The target was a PqqD family protein from Desulfobacterales bacterium.

Target sequence: MTLSDTTKVSVSDHTLTQNVRGETVMLNLDSECYFGLDKVGTRMWTVLCETESIQKAYETLKDRYDVAADVLRSDLVDFVEKMAGHGLLELHDK

Starting antibody Fv, numbered sequentially along each chain: VH: EVQLQQSGAELVRPGALVKLSCKASGFSITDRFVHWVKQRPEQGLEWIGWIDPKFGFLIYDPRFRGKASITADTSSNTAYLQLSSLTSEDAAVYYCATSPPDRRRAIDYWGQGTTLTVSA VL: DIQMTQSPSSLFASLGGKVTITCKASQDISKFLAWFQHKPGKGPRLLIHYASTLAPGIPSRFSGSGSGRDYSFSISNLEPEDIATYYCLQSSDPSTFGGGTKLEIK

Predicted structure:
């Protein structure tokens, strides 16, 4: 799957999440696997789930953090690919 | 040169906590998954879990949830395995290893192992 | 999680011979399987990944095949250095090692 700035994302219907002290615990109901995210990963997860868009998440995170623009964008793409690859996010075309 | 240097052998008491380290050189740990593997005498290899240090994204084998805690410090290029409430069942050699962060998981670089002994 | 049944648990073989080790997964693992060699006092060594792809520097006398749930690993032209324990690993999450095969050469 090739990701673009217009790609929409959503939490998989088969994934349960819980925030614990700024970290995330995730359960994939199909595989029954538990995954975790530290505080850095949790920020990306939270903003992506709220905005449902890589571009909007980038804009939100850039305003909040002092990170080079190209590094943040590539990290978001990498994160989305990893989350989708483990069945935690779903990717949608408009 | 790619290397994973693990911390030295540990002798600990039952019920204690230990933290093992795995320092990478020749690459950034943010570019790879770091795996931990347990090998007991006369036992096979047991996969404990991996961490993607870039995002703190991790998973454990269910048998090690609550026993093992995997962390990474990207500033020191080091991954850690913490084991709690130690028993004789935890006495083993522990390996760290890395793979690309893809589905093939070619775990191609391995540390030398750290021997953990739990005394009575 | 996915269970791996590795057979046999031990083997005796002759120099110059061939051995075959199998791993059967409890479900389809789509060739996401690796083979490792483990000798005492050293870390494991990756031999094969993605069922059949040789890792860099591994001699072609090592081979792997399989699909679905059924996978095989072979060593031909056995040499004394091949004395070791061999493991398969399925690489989904969570990953699972087979029980291992101890190879001895008479």
């Amino acid at each position: 799957m090739t990701l673009s700035d217009t790609t929409k994302v959503s939490v998989s219907d088969h994934t349960l999440t819980q925030n614990v002290r700024g970290e995330t615990v995730m359960l994939n109901l199909d595989s029954e696997c538990y995954f975790g995210l530290d505080k850095v990963g949790t920020r990306m997860w939270t903003v992506l789930c709220e905005t449902e868009s890589i571009q909007k998440a980038y804009e939100t995170l850039k305003d909040r953090y002092d990170v080079a623009a190209d590094v943040l964008r590539s990290d978001l793409v990498d994160f989305v690919e990893k989350m989708a690859g483990h069945g935690l996010l779903e990717l949608h075309d408009k | 040169e790619v290397q994973l240097q693990q911390s030295g052998a540990e002798l600990v008491r039952p019920g204690a906590l230990v933290k093992l380290s795995c320092k990478a050189s020749g690459f950034s740990i943010t570019d790879r998954f770091v795996h931990w593997v347990k090998q007991r005498p006369e036992q096979g290899l047991e996969w404990i879990g991996w961490i993607d240090p870039k995002f703190g994204f991790l998973i454990y084998d269910p048998r090690f949830r609550g026993k093992a805690s995997i962390t990474a410090d990207t500033s020191s290029n080091t991954a850690y395995l913490q084991l709690s409430s130690l028993t004789s069942e935890d006495a083993a050699v522990y390996y760290c290893a890395t793979s690309p962060p893809d589905r093939r998981r070619a775990i191609d670089y391995w540390g030398q192992g750290t021997t953990l002994t739990v005394s009575a | 999680d996915i269970q791996m049944t590795q057979s046999p648990s031990s083997l005796f073989a002759s120099l110059g011979g061939k051995v075959t080790i199998t791993c059967k997964a409890s479900q389809d693992i789509s060739k996401f399987l690796a083979w490792f060699q483990h000798k005492p006092g050293k870390g494991p060594r990756l031999l094969i990944h993605y069922a059949s792809t040789l890792a860099p520097g591994i001699p072609s006398r090592f081979s792997g095949s399989g699909s679905g749930r059924d996978y095989s690993f072979s060593i031909s032209n056995l040499e004394p250095e091949d004395i070791a324990t061999y493991y398969c690993l399925q690489s989904s999450d969570p990953s699972t090692f087979g029980g291992g095969t101890k190879l001895e050469i008479k």

Every structure and outcome here came from computed predictions of the interface, not from measurements of binding.

## Design 1: Heavy-chain 57

We began in CDR-H2, swapping heavy-chain phenylalanine 57 to leucine. The ring had rested against the target's Phe35, Leu37, Met83, His86 and Leu88.

The predicted effect was strongly negative. Leucine kept the first three partners but lost target His86 and Leu88. Although hydrophobic, it was probably too small to span this patch.

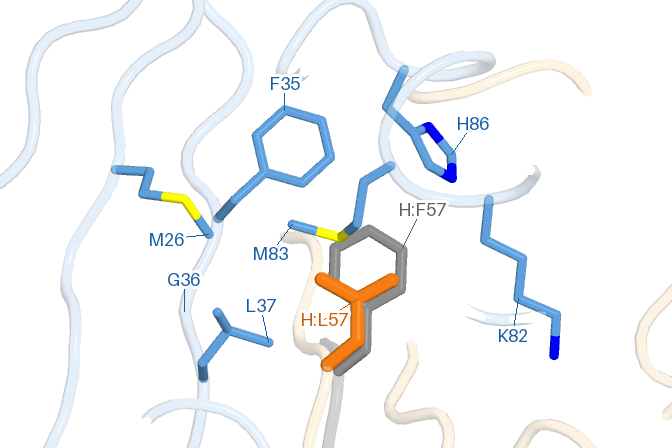
Heavy-chain phenylalanine 57 (gray) to leucine (orange), with target residues including Phe35, Leu37, Met83 and His86 in blue. The close-ups each come from a single predicted structure, whose polar contacts are dashed; the description keeps to bonds found in a majority of the models.

## Design 2: Three loops

Next came heavy-chain phenylalanine 33 to histidine in CDR-H1, heavy-chain arginine 105 to leucine in CDR-H3, and light-chain aspartate 93 to methionine in CDR-L3. The phenylalanine had only grazed target Lys82, while the other two had hydrogen-bonded to target His86.

The predicted effect was positive, and this design became the parent for subsequent swaps. Histidine hydrogen-bonded to target Lys82, methionine lay against target His86, and leucine found no lasting partner. Nearby packing shifted, and heavy-chain Tyr60 gained a backbone hydrogen bond with target Tyr34. The new bonds may have helped, but we could not credit any one swap.

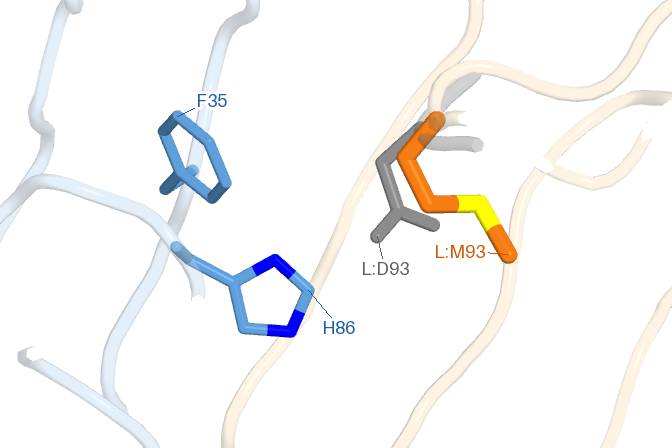
Light-chain aspartate 93 to methionine, beside target Phe35 and His86.

## Design 3: Both chains

This design combined heavy-chain serine 28 to threonine, heavy-chain isoleucine 107 to methionine, and light-chain methionine 93 to tyrosine. Only the light-chain residue had consistently touched the target, at His86.

The predicted effect was neutral, so the parent stayed. Tyrosine met the same histidine and the heavy-chain positions remained out of contact, which suggested an essentially unchanged interface.

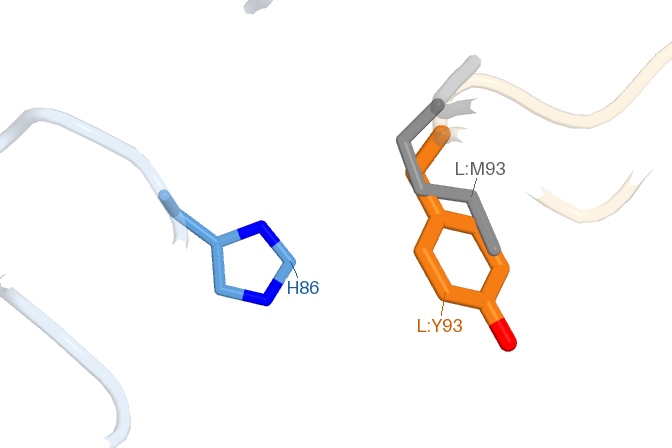
Light-chain methionine 93 to tyrosine, next to target His86.

## Design 4: Heavy-chain 58

Back in CDR-H2, the swap was heavy-chain leucine 58 to tryptophan. Leucine had sat against Gly36 on a target strand, their backbones joined by a hydrogen bond.

With a positive predicted effect, this became the new parent. Tryptophan preserved those interactions and also reached target Phe35, so its broad ring probably helped by covering more of the strand.

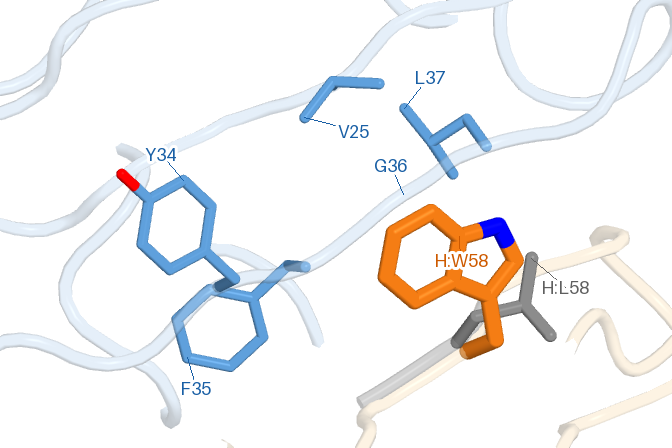
Heavy-chain leucine 58 to tryptophan, along target Tyr34, Phe35 and Gly36.

## Design 5: Heavy-chain 56, 57 and 58

Three heavy-chain neighbors changed together: glycine 56 to tyrosine, phenylalanine 57 to leucine, and tryptophan 58 to histidine. Glycine had made a backbone hydrogen bond with target Asp38, phenylalanine had filled its hydrophobic patch, and tryptophan had covered target Phe35 and Gly36.

Here the predicted effect was sharply negative. Tyrosine pressed against target Asp38 and Val40 without the backbone bond, leucine again fell short of target His86 and Leu88, and histidine lost target Phe35. Any of these losses could have contributed.

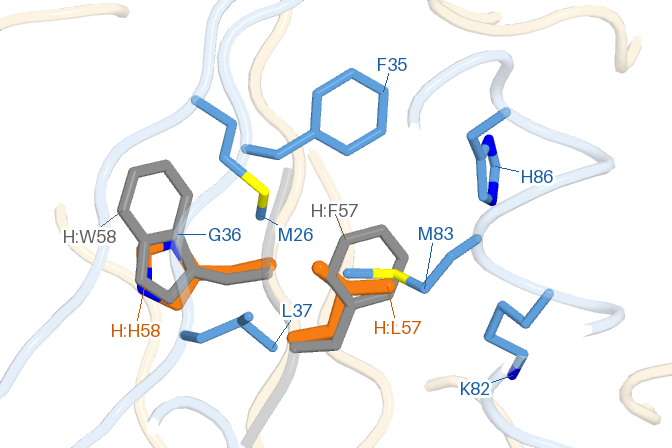
Heavy-chain phenylalanine 57 to leucine and tryptophan 58 to histidine, near target Phe35, Gly36 and His86.

## Design 6: Heavy-chain 56

What about heavy-chain glycine 56 to isoleucine, on its own? Glycine's contact had been that backbone bond with target Asp38.

The predicted effect was large and negative, and the antibody could no longer be placed reliably on the target. Perhaps a branched side chain had no room here, or the loop needed a bend that glycine adopts most easily.

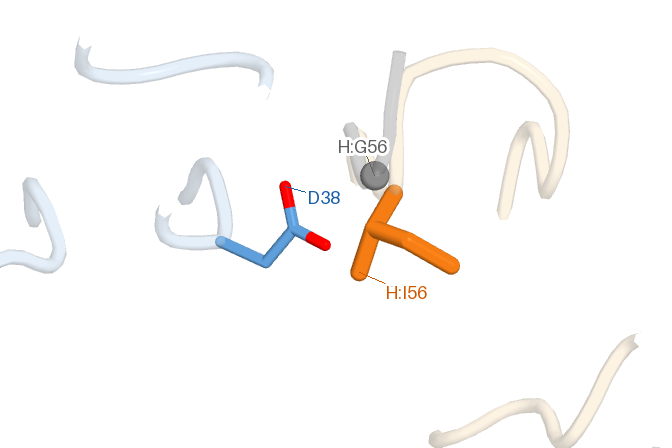
Heavy-chain glycine 56 to isoleucine, by target Asp38.

## Design 7: CDR-H2, CDR-H3 and CDR-L3

Heavy-chain tryptophan 58 to leucine and leucine 105 to arginine restored two starting residues, alongside light-chain serine 92 to glycine. Of the outgoing residues, only tryptophan had steadily engaged the target, at Phe35 and Gly36.

Together they had little predicted effect, and the parent was kept. Leucine lost target Phe35, but heavy-chain Ile59 reached target Cys33, while heavy-chain Pro62 and light-chain Asp1 picked up target Glu32. Those gains may have offset the missing ring.

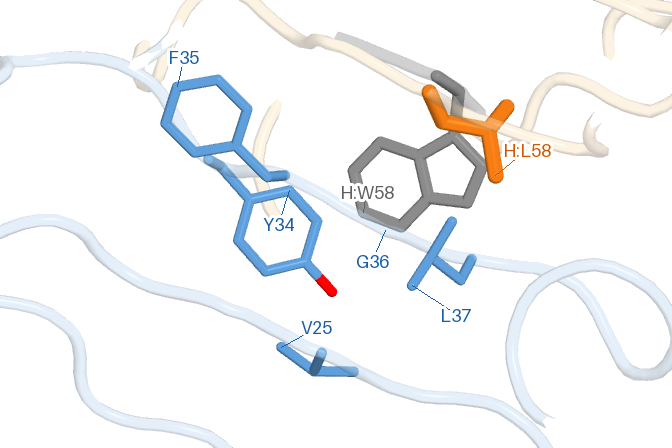
Heavy-chain tryptophan 58 to leucine, along target Tyr34, Phe35 and Gly36.

## Design 8: Heavy-chain 59

Then came heavy-chain isoleucine 59 to methionine, at a CDR-H2 position that had leaned on target Phe35.

The predicted effect was essentially nil, and the swap was not carried forward. Methionine touched target Cys33 as well as Phe35, but the added contact brought no evident benefit.

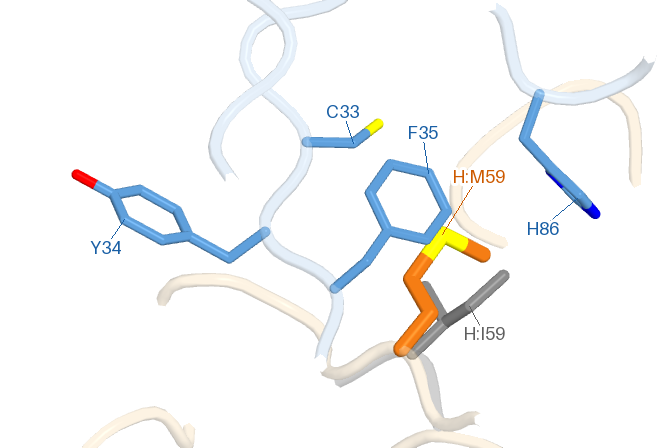
Heavy-chain isoleucine 59 to methionine, near target Cys33 and Phe35.

## Design 9: Heavy-chain 55, 56 and 59

Heavy-chain phenylalanine 55, glycine 56 and isoleucine 59 all went to tyrosine. Phenylalanine had nestled among the target's helical residues Met44, Asp75, Asp78 and Phe79, with a backbone bond to target Gly41. Glycine had bonded to target Asp38, and isoleucine had touched target Phe35.

A strongly negative predicted effect followed, with no dependable model of the complex. Crowding was plausible, and after design 6, losing the glycine alone might have been enough.

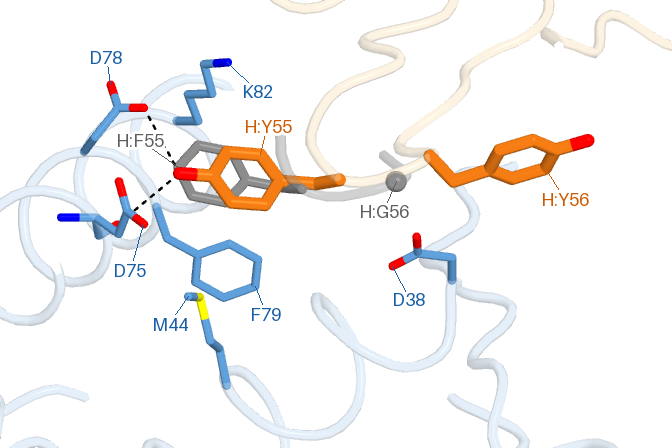
Heavy-chain phenylalanine 55 and glycine 56 to tyrosine, among target Asp38, Met44 and Phe79.

## Design 10: Heavy-chain 52

The next swap was heavy-chain aspartate 52 to glutamate, also in CDR-H2. Aspartate had formed a salt bridge with target Lys82.

Its predicted effect was negative. The salt bridge survived, but heavy-chain His33 lost its hydrogen bond to that lysine, and heavy-chain Phe55 lost target Asp78. The longer acid probably nudged its neighbors out of position.

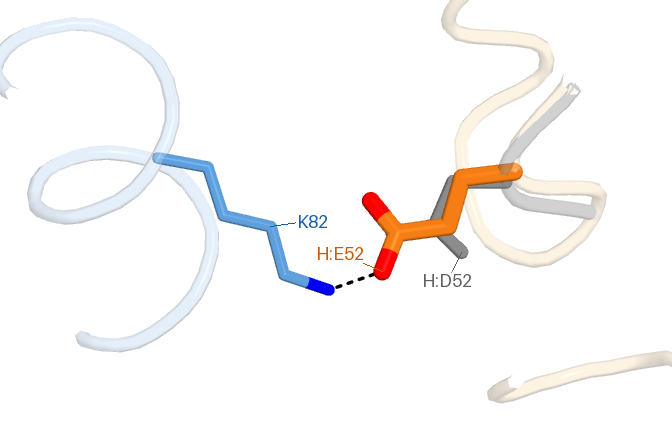
Heavy-chain aspartate 52 to glutamate, facing target Lys82.

## Design 11: Heavy-chain 56, 57 and 59

Three heavy-chain swaps each added a hydroxyl: glycine 56 to serine, phenylalanine 57 to tyrosine, and isoleucine 59 to threonine. The originals had contacted the target at Asp38, the patch around Met83, and Phe35, respectively.

The predicted effect proved heavily negative. Yet all three side chains made hydrogen bonds to the target: serine to Asp38, tyrosine to His86, and threonine to the Tyr34 backbone. Tyrosine also lost target Lys82 and Leu88. The new bonds may not have repaid the cost of burying polar groups and disturbing the fit.

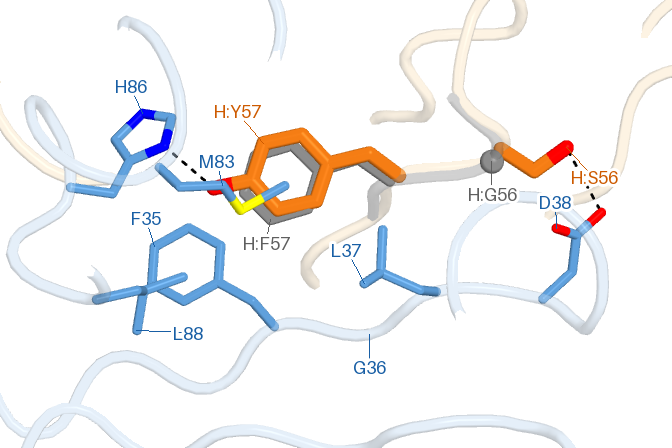
Heavy-chain phenylalanine 57 to tyrosine and glycine 56 to serine, with target Asp38, His86 and Leu88.

## Design 12: Threonine at heavy-chain 55

Heavy-chain phenylalanine 55 to threonine replaced the ring lying among target Met44, Asp75, Asp78 and Phe79.

The predicted effect came out negative. Threonine touched target Gly41 and Phe79, and its backbone bond moved to target Asp38. Heavy-chain Lys54 also lost its salt bridge to target Asp78. The loop seemed to have shifted around an underfilled pocket.

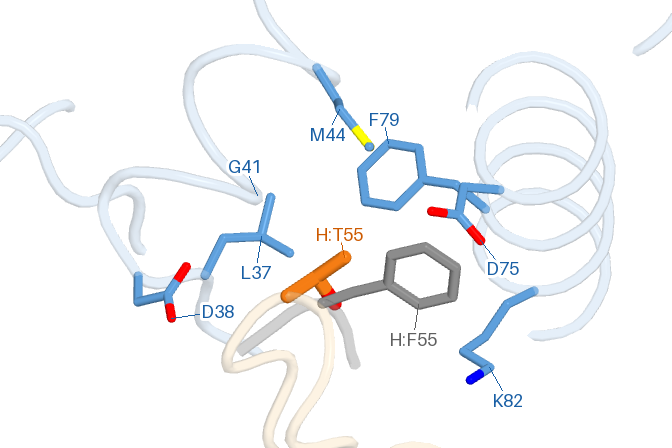
Heavy-chain phenylalanine 55 to threonine, amid target Asp38, Gly41, Met44 and Phe79.

## Design 13: Arginine at heavy-chain 55

Heavy-chain phenylalanine 55 to arginine put a charge where the ring had touched both hydrophobic and acidic target residues.

This time the predicted effect was severely negative. Arginine formed a salt bridge with target Asp75 and kept target Phe79, but lost target Met44 and sat near the target's positive Lys82. Repulsion and poorer packing likely outweighed the new bridge.

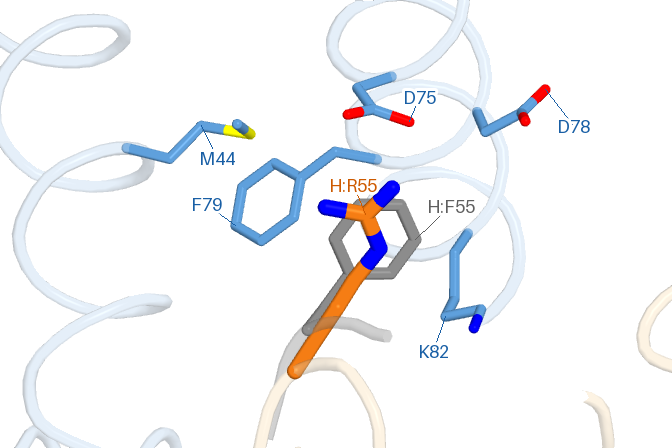
Heavy-chain phenylalanine 55 to arginine, with target Asp75, Phe79 and Lys82.

## Design 14: Heavy-chain 55, 56 and 57

Here the heavy-chain swaps were phenylalanine 55 to leucine, glycine 56 to glutamate, and phenylalanine 57 to histidine. The rings had occupied the sites around target Phe79 and Met83, with glycine bonded to target Asp38 between them.

The combined predicted effect was strongly negative, and the antibody's placement became uncertain. Smaller side chains in both sites, or an acid beside target Asp38, could have been responsible.

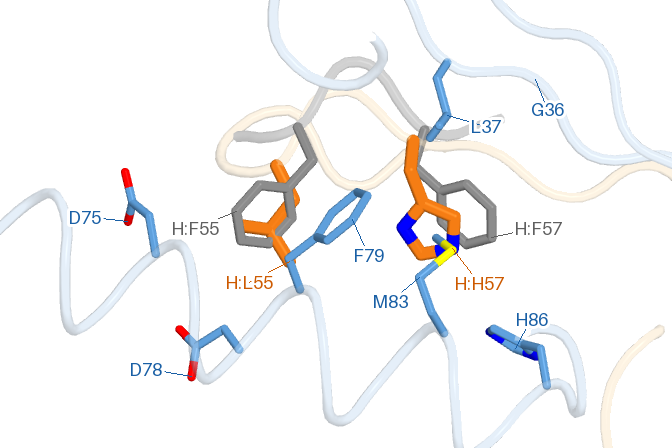
Heavy-chain phenylalanine 57 to histidine and phenylalanine 55 to leucine, near target Leu37, Phe79 and Met83.

## Design 15: Glutamine at heavy-chain 57

Heavy-chain phenylalanine 57 to glutamine came alone. In the parent, the ring touched target Phe35, Leu37, Lys82, Met83, His86 and Leu88.

We saw a large negative predicted effect, with no trustworthy arrangement to inspect. A flexible, polar amide was presumably a poor match for this largely hydrophobic surface.

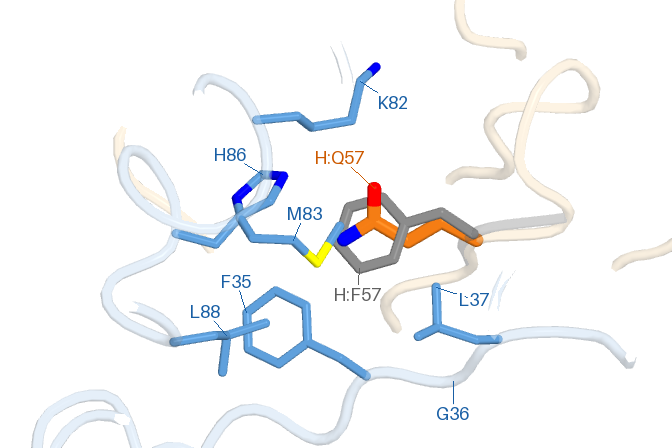
Heavy-chain phenylalanine 57 to glutamine, among target Phe35, Leu37, Met83 and Leu88.

## Design 16: Heavy-chain 57, 58 and 59

This design took heavy-chain phenylalanine 57 to serine, tryptophan 58 to phenylalanine, and isoleucine 59 to leucine. All three had touched target Phe35.

The predicted effect was deeply negative, leaving no convincing model of the complex. The earlier single swaps made the lost ring at heavy-chain 57 the likeliest cause, though it was not isolated here.

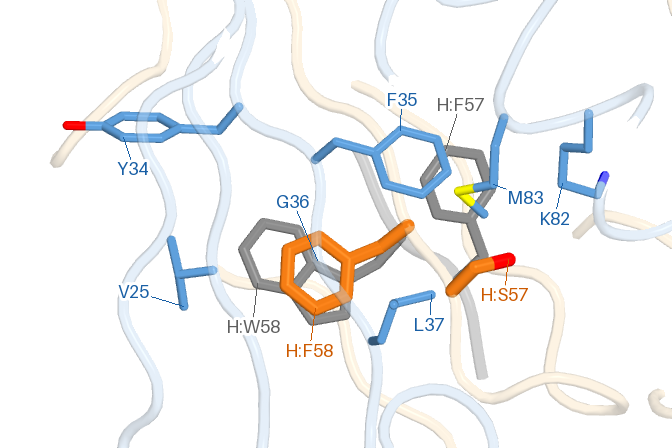
Heavy-chain phenylalanine 57 to serine and tryptophan 58 to phenylalanine, beside target Phe35, Gly36 and Met83.

## What the predictions favored

The best overall was design 4, whose predicted interface was far better than the starting one. It carried heavy-chain His33, Trp58 and Leu105, plus light-chain Met93.

Final sequence: VH: EVQLQQSGAELVRPGALVKLSCKASGFSITDRHVHWVKQRPEQGLEWIGWIDPKFGFWIYDPRFRGKASITADTSSNTAYLQLSSLTSEDAAVYYCATSPPDRRLAIDYWGQGTTLTVSA VL: DIQMTQSPSSLFASLGGKVTITCKASQDISKFLAWFQHKPGKGPRLLIHYASTLAPGIPSRFSGSGSGRDYSFSISNLEPEDIATYYCLQSSMPSTFGGGTKLEIK

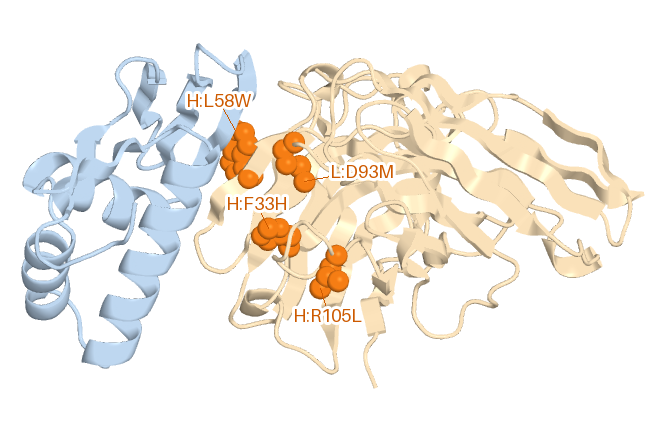
The whole final complex, with the target pale blue, the binder pale orange, and side chains changed from the start as orange spheres.

So what did this target want? The predictions favored an interface built on CDR-H2, with phenylalanines at heavy-chain 55 and 57 filling neighboring sites and a glycine between them. That stretch, with heavy-chain 58, made backbone hydrogen bonds to target Gly41, Asp38 and Gly36. Tryptophan at heavy-chain 58 added coverage of target Phe35, although leucine did about as well alongside other swaps.

Around this core, the favored design met target Lys82 with the short acid of heavy-chain Asp52 and with His33, while heavy-chain Lys54 paired with target Asp75 and Asp78. There was some freedom at heavy-chain 59, which accepted methionine, and light-chain 93, which accepted tyrosine.

The predictions argued against lengthening heavy-chain Asp52, giving heavy-chain Gly56 a side chain, or trading either core phenylalanine for something smaller, polar or charged, even when that offered a new hydrogen bond or salt bridge.